# Design review: a minibinder for ribonuclease P protein component 2

The target was ribonuclease P protein component 2 from the DPANN group.

Target sequence: MKRLLPSLKEKKRYLAFEIVSDDKFNKSDIANVINKEALKFMGTLDYGKAGVRIINANKNKGIIRVNNKFVNHLKTSLILITNIKNKNVIFKTVKVSGILNKLKEAK

Starting binder sequence: HEEEEEEIEEEQLEEALLALGVSKEQVRSFIEQMKEKLSKMSKSFMEKLLNKIMQEMGGQHDRPLEAMVRYMRVLLKKKQ

Backbone model:
């Protein structure tokens, strides 16, 4: 018998990220590349389970909400984002927390 | 024996990604996409990316990231 499903309620984590680039990008462009790469890595089923939600994304910083079981999946997929609108970028995971307010205070 | 080194590190990366619970098909697709993107990168940009991944690990053991670092180092040896 395999280890069971987790509880019926999802547990969420918040990932704070920064984009290292000479350029600034708007929320729509940032969200599109994050969602696209996460979907490519996880596939449709796991991406649906991960519940990736961009809480905010402005001036090359942001916060992503994700199911706790998929934090490492998300971190891995962000590495493959190497450009936005043909500009070189590097995504940096700043912090992961279960409490959104702690990420806002950290930066 | 560069061919053997690359195959070994790719296999290790595949195992590390499978340990996340991602399907074998998605892991293989991810690795193929990664290889395509890395082959198109300049040496200097790949070095920047590698350094960023190493900084993100911060000395912590992160199996997928460690495997990715090892694989990228093999590819960097091949880039001129």
């Amino acid at each position: 018998m395999k280890r069971l499903l987790p509880s019926l309620k999802e547990k969420k984590r918040y990932l704070a990220f920064e984009i290292v680039s000479d350029d600034k990008f708007n929320k729509s462009d940032i969200a599109n590349v994050i969602n696209k790469e996460a979907l490519k890595f996880m596939g449709t089923l796991d991406y649906g389970k991960a519940g990736v939600r961009i809480i905010n994304a402005n001036k090359n910083k942001g916060i992503i909400r994700v199911n706790n079981k998929f934090v490492n999946h998300l971190k891995t997929s962000l590495i493959l984002i190497t450009n936005i609108k043909n500009k070189n970028v590097i995504f940096k995971t700043v912090k992961v927390s279960g409490i959104l307010n702690k990420l806002k205070e950290a930066k | 024996h560069e061919e053997e080194e690359e195959e070994i590190e790719e296999e290790q990366l595949e195992e590390a990604l499978l340990a996340l619970g991602v399907s074998k098909e998605q892991v293989r697709s991810f690795i193929e996409q990664m290889k395509e993107k890395l082959s198109k990168m300049s040496k200097s940009f790949m070095e920047k990316l590698l350094n960023k991944i190493m900084q993100e690990m911060g000395g912590q053991h992160d199996r997928p990231l460690e495997a990715m670092v090892r694989y990228m180092r093999v590819l960097l040896k091949k880039k001129q």

All structures and binding outcomes described here were predicted by computation, and none was measured in an experiment.

## The second helix and the target's helical face

Round 1 made Gln33Met + Lys37Tyr in the binder's second helix, and the calculation disfavored the pair. Gln33 had rested against target Lys40, while Lys37 had formed a salt bridge with target Glu37 and a hydrogen bond to the backbone of target Leu80. The variant could not be placed reliably. Losing the lysine's charge may have mattered, but neither mutation was tested alone.

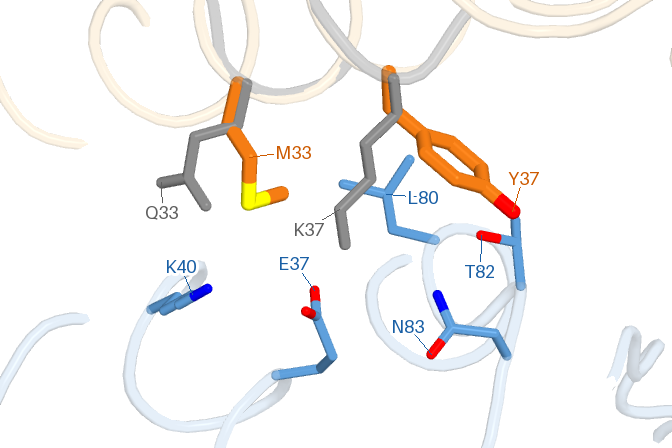
Gln33Met + Lys37Tyr laid onto the parent's pose, with old side chains gray, new ones orange, and target Glu37, Lys40, Leu80, Thr82 and Asn83 blue. Dashes in these pictures mark polar contacts in a single prediction; only those that persist from model to model count as bonds in the text.

Phe30Leu + Met34Phe, on the same helix, was disfavored in round 2. Binder Phe30 had covered target Phe41, Thr76 and Leu80, and Met34 had also touched that leucine. No dependable pose emerged, so it is only an inference that an aromatic ring one turn along could not replace the original.

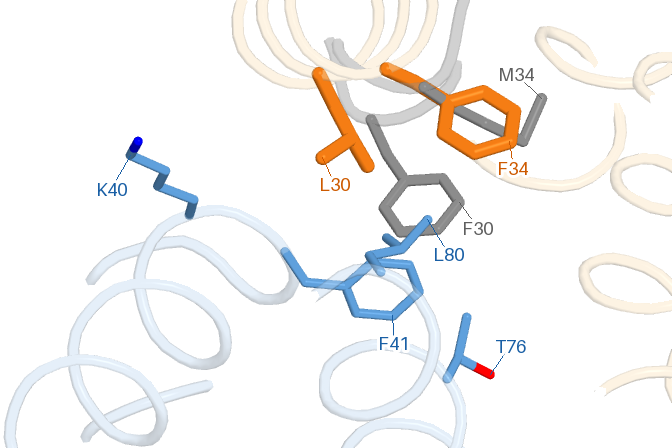
Phe30Leu + Met34Phe beside target Lys40, Phe41, Thr76 and Leu80.

## The target's strands and the binder's loops

In round 3, Glu6Gln + Lys48Arg was neither favored nor disfavored. Position 6, in the first helix, had no lasting target contact with either residue. In the third helix, Arg48 kept the lysine's charge and likewise only grazed target Ile90. Binder Val22 and Gln26 lost their packing on target His73 and Met42, respectively, at no evident cost.

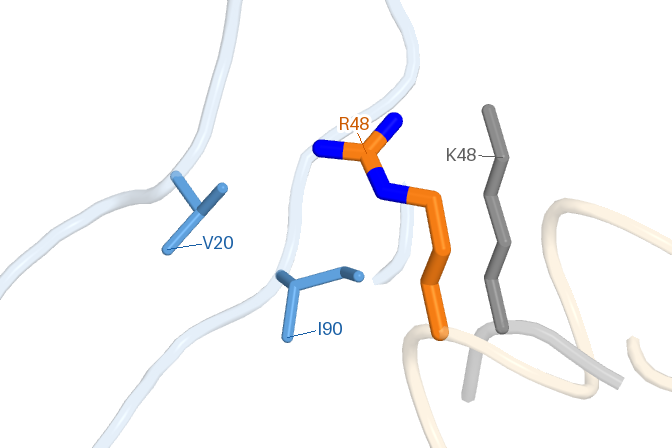
Lys48Arg near target Val20 and Ile90.

The calculation disfavored Gly21Thr in round 4. Gly21, in the loop after the binder's first helix, had made no steady contact, yet the threonine variant had no reliable placement. Contacts did not explain this, although glycine may have allowed a turn that a branched residue would strain.

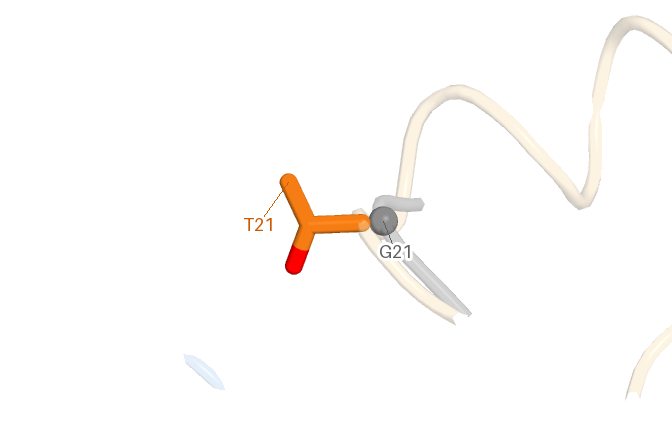
Gly21Thr, with no target residue close enough to draw.

Round 5 combined Lys52Arg + Met68Arg and was disfavored, leaving the starting design as the parent sequence. Binder Lys52 had lain against target Ile90, and Met68, in the fourth helix, against target Ile79. The new pose was uncertain. Placing a charge beside the hydrophobic Ile79 was a plausible cost, though its effect could not be separated from the change at position 52.

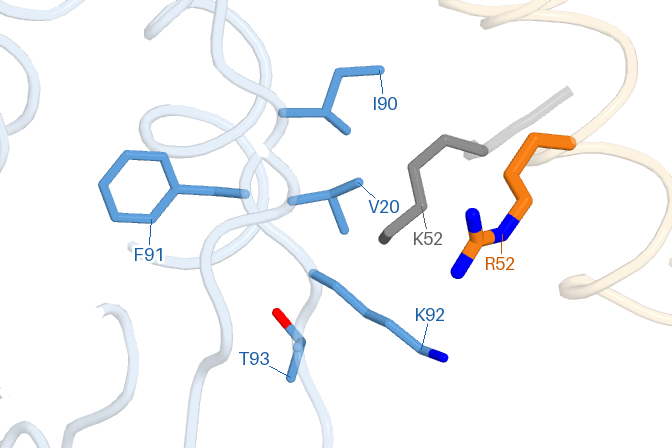
Lys52Arg laid onto the parent's pose, with target Val20, Ile90, Phe91, Lys92 and Thr93.

Gln60Met + Leu75Met was favored by the calculation in round 6 and entered the parent sequence. The binder's loop residue Gln60 had lacked a steady partner, and Met60 merely brushed target Lys75. Binder position 75, in the fourth helix, made no lasting contact either way. Elsewhere, binder Gln55 gained a hydrogen bond to target Lys92, while Lys37 lost its salt bridge, and Val22 and Gln26 came off target His73 and Met42. These shifts gave no clear reason for the gain.

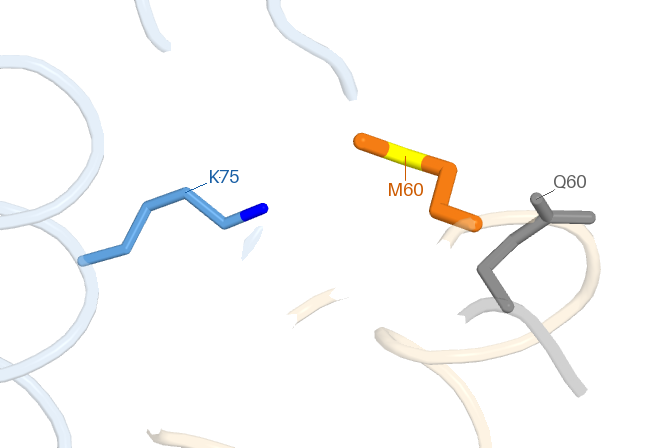
Gln60Met near target Lys75.

## The hydrophobic patch and its polar borders

Round 7 tried Phe30Leu + Leu65Val, which was strongly disfavored. In the parent, Phe30 had packed against target Phe41, Thr76 and Leu80, and fourth-helix Leu65 against target Ile79. The variant gave no trustworthy pose. Both replacements were hydrophobic but smaller, suggesting that this surface needed enough bulk as well as nonpolar chemistry.

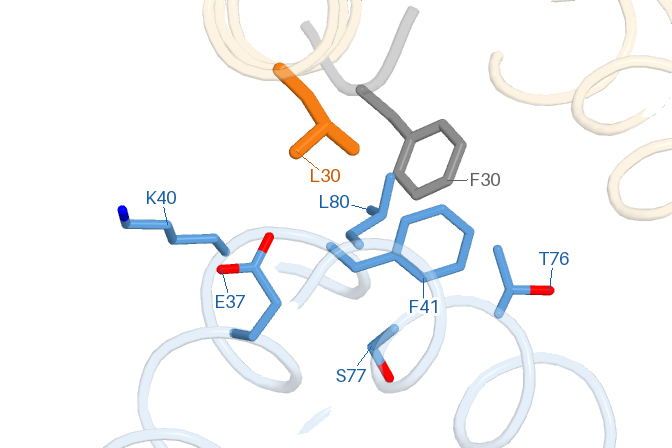
Phe30Leu among target Glu37, Lys40, Phe41, Thr76, Ser77 and Leu80.

Round 8 tried Gln26Asn + Gln55Glu, which was strongly favored and carried forward. In the second helix, Gln26 had hydrogen-bonded to the backbone of target Lys40, and the shorter Asn26 bonded to that of target Phe41 instead. In the third helix, Glu55 turned a hydrogen bond with target Lys92 into a salt bridge. A better-fitting amide, the complementary charge or both could have accounted for the gain.

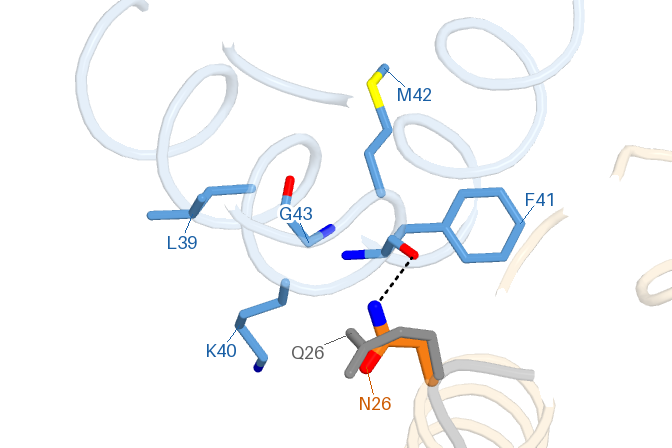
Gln26Asn beside target Leu39, Lys40, Phe41, Met42 and Gly43.

Against this new parent, Leu17Gly + Leu49Arg was heavily disfavored in round 9. Glycine removed the first-helix contact between binder Leu17 and target Phe41, and may also have loosened that helix. Third-helix Leu49 had packed on target Ile90. Arg49 kept that contact, reached target Thr82 and hydrogen-bonded to the backbones of target Ile79, Ile81 and Val89. Among other shifts, binder Lys37 regained its salt bridge with target Glu37, while binder Asp62 lost its bridge to target Lys75. The added polar contacts evidently did not offset the costs.

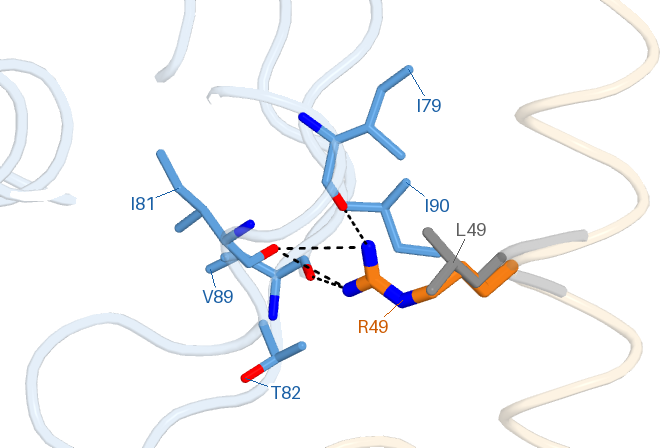
Leu49Arg with target Ile79, Ile81, Thr82, Val89 and Ile90.

The calculation strongly disfavored Leu20Pro + Glu56Thr in round 10. Binder Leu20, at the end of the first helix, had packed on target Phe41 and His73, with a backbone hydrogen bond to the histidine. Third-helix Glu56 had leaned on target Thr93. The variant could not be positioned with confidence. Proline may have distorted the helix end, and threonine may have lacked the glutamate's reach.

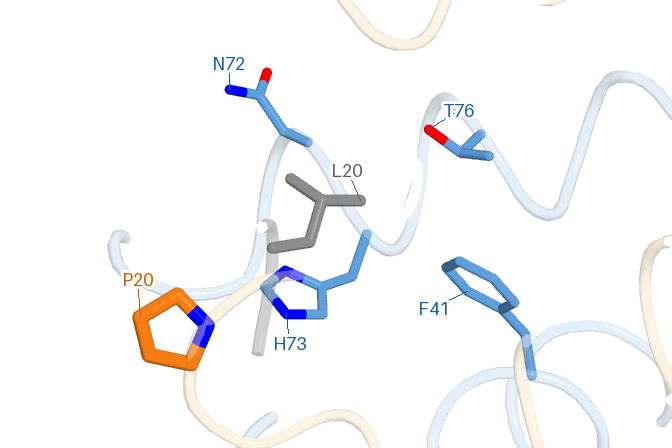
Leu20Pro laid onto the parent's pose, with target Phe41, Asn72, His73 and Thr76.

Phe30Met + Leu49Gly, in round 11, was disfavored by a wide margin. Met30 retained target Phe41 and Leu80 but exchanged Thr76 for Lys40. Gly49 only skimmed target Val20 and Ile90, where leucine had packed on the latter. Neighboring contacts rearranged, and binder Lys37 lost its hydrogen bond to the backbone of target Leu80. Poorer packing at either site, or glycine's flexibility within a helix, could have been responsible.

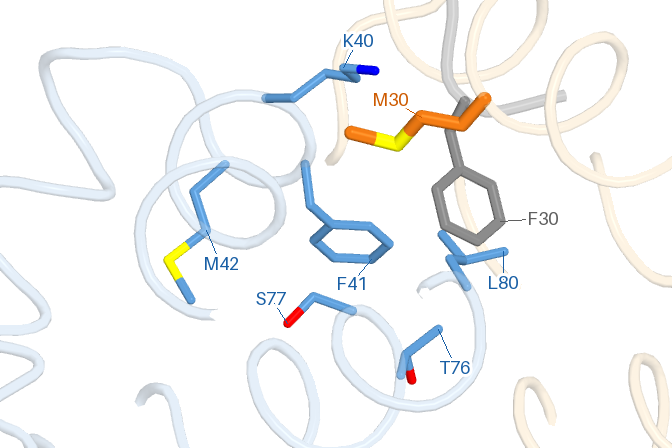
Phe30Met among target Lys40, Phe41, Met42, Thr76, Ser77 and Leu80.

Round 12 tested Phe30Trp alone, and the calculation showed no real preference, so the parent kept phenylalanine. Tryptophan covered the same target residues, Phe41, Thr76 and Leu80. However, binder Met41, Lys52 and Met68 lost their respective contacts with target Thr82, Val20 and Ile79. The site appeared to accept a larger ring without benefiting from it.

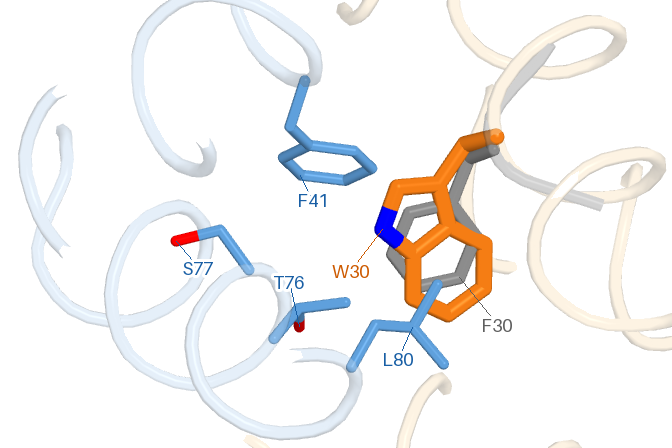
Phe30Trp against target Phe41, Thr76, Ser77 and Leu80.

In round 13, Leu20Pro + Lys37Ser was strongly disfavored. Binder Leu20 had engaged target Phe41 and His73, and Lys37 had bonded to the backbone of target Leu80, probably beyond a serine's reach. No reliable pose was found. Both variants containing Pro20 had thus fared badly, which cast suspicion on the proline without isolating it.

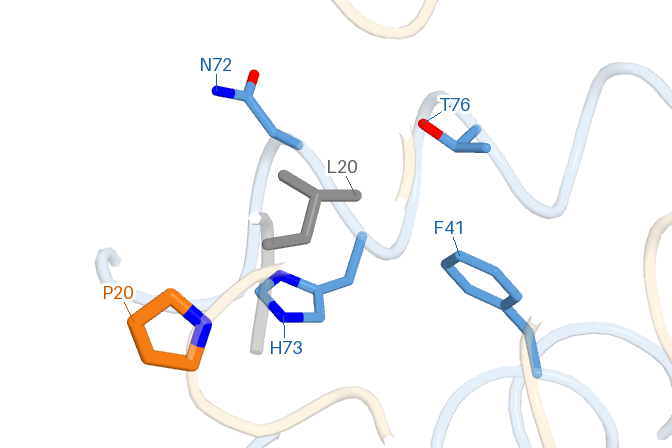
Leu20Pro superimposed on the parent's pose beside target Phe41, Asn72, His73 and Thr76.

Gln33Arg, the sole mutation of round 14, was strongly favored by the calculation and joined the parent sequence. By then, binder Gln33 had been hydrogen-bonding to target Glu37 and Lys40 and packing on target Leu80. Arginine formed a salt bridge with that glutamate and lay against both the lysine and the leucine. Its long chain and charged tip seemed to suit this border between hydrophobic and acidic surface, despite the nearby positive charge of target Lys40.

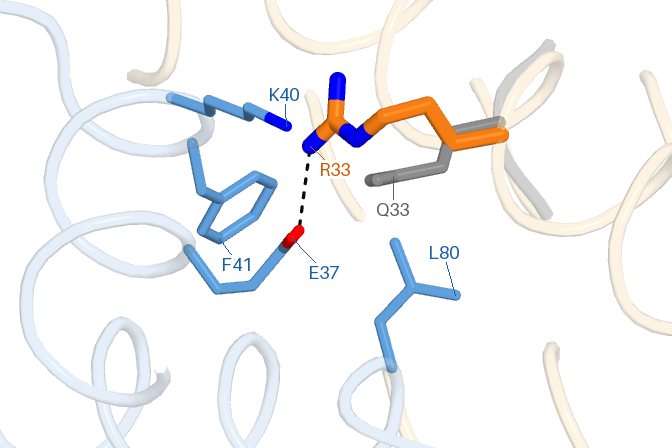
Gln33Arg with target Glu37, Lys40, Phe41 and Leu80.

## The third helix and its adjoining loop

Met46Leu + Gly59Gln left the prediction essentially unchanged in round 15 and was not kept. Neither binder position 46, in the third helix, nor position 59, in the following loop, held a steady target contact before or after, consistent with the neutral result.

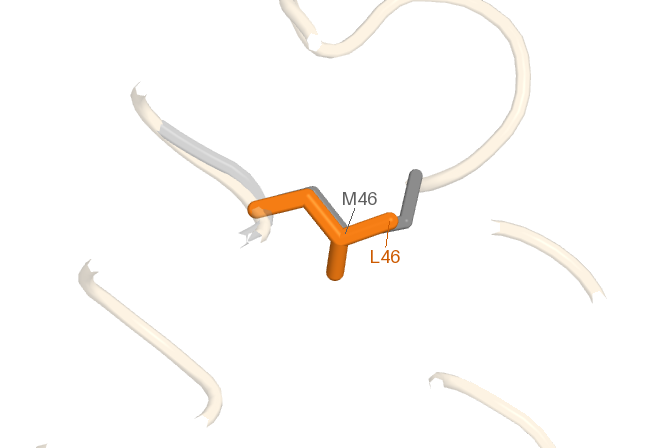
Met46Leu, with no target residue near enough to be shown.

Round 16 made Leu49Met, which came out about level with the parent and was not adopted. Leucine had packed on target Ile90, and methionine additionally reached target Ile79 and Thr82. Either hydrophobic side chain seemed adequate, and the wider contact brought no predicted advantage.

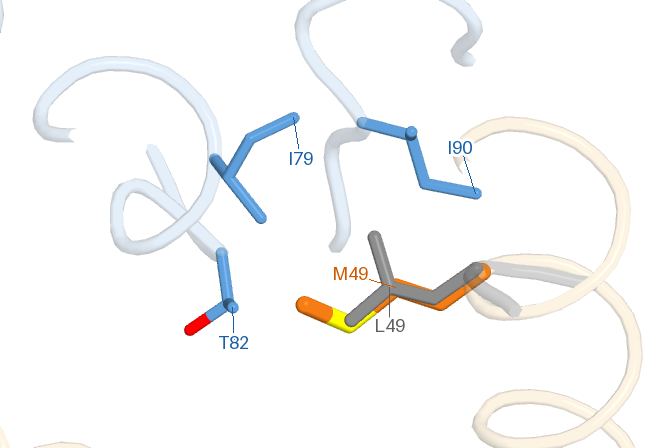
Leu49Met beside target Ile79, Thr82 and Ile90.

## The whole interface

The best design was the one from round 14, carrying Gln26Asn + Gln33Arg + Gln55Glu + Gln60Met + Leu75Met. The calculation strongly favored it over the starting design, and its interface was predicted with confidence.

Final binder sequence: HEEEEEEIEEEQLEEALLALGVSKENVRSFIERMKEKLSKMSKSFMEKLLNKIMEEMGGMHDRPLEAMVRYMRVMLKKKQ

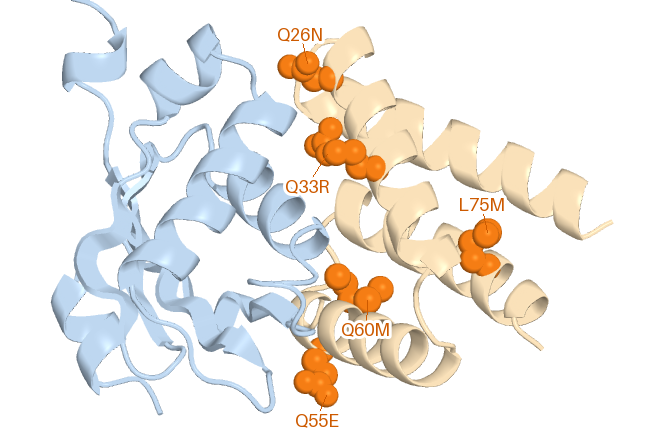
The final complex, with the target pale blue, the binder pale orange and side chains that differ from the start as orange spheres.

The predictions favored a binder that covered the target's hydrophobic surface with substantial nonpolar side chains. Binder Leu17, Leu20 and Val22 met target Phe41, while Phe30 spanned target Phe41, Thr76 and Leu80. Binder Ile53, Leu65 and Met68 covered target Ile79, and Phe45 and Leu49 covered target Ile90. Tryptophan at position 30 and methionine at position 49 were tolerated.

Around that surface, the predictions favored complementary polar groups. The clearest case was binder Arg33 facing target Glu37. Binder Asn26 at the backbone of target Phe41 and binder Glu55 opposite target Lys92 were favored as a pair. The final model also joined binder Lys37 to the backbone of target Leu80, and binder Asp62 to target Lys75.

The predictions disfavored threonine in place of binder Gly21. They also disfavored variants with glycine at 17 or 49, proline at 20, leucine or methionine at 30, tyrosine or serine at 37, or arginine at 49 or 68, although each of those came with a second mutation that may have shared the cost.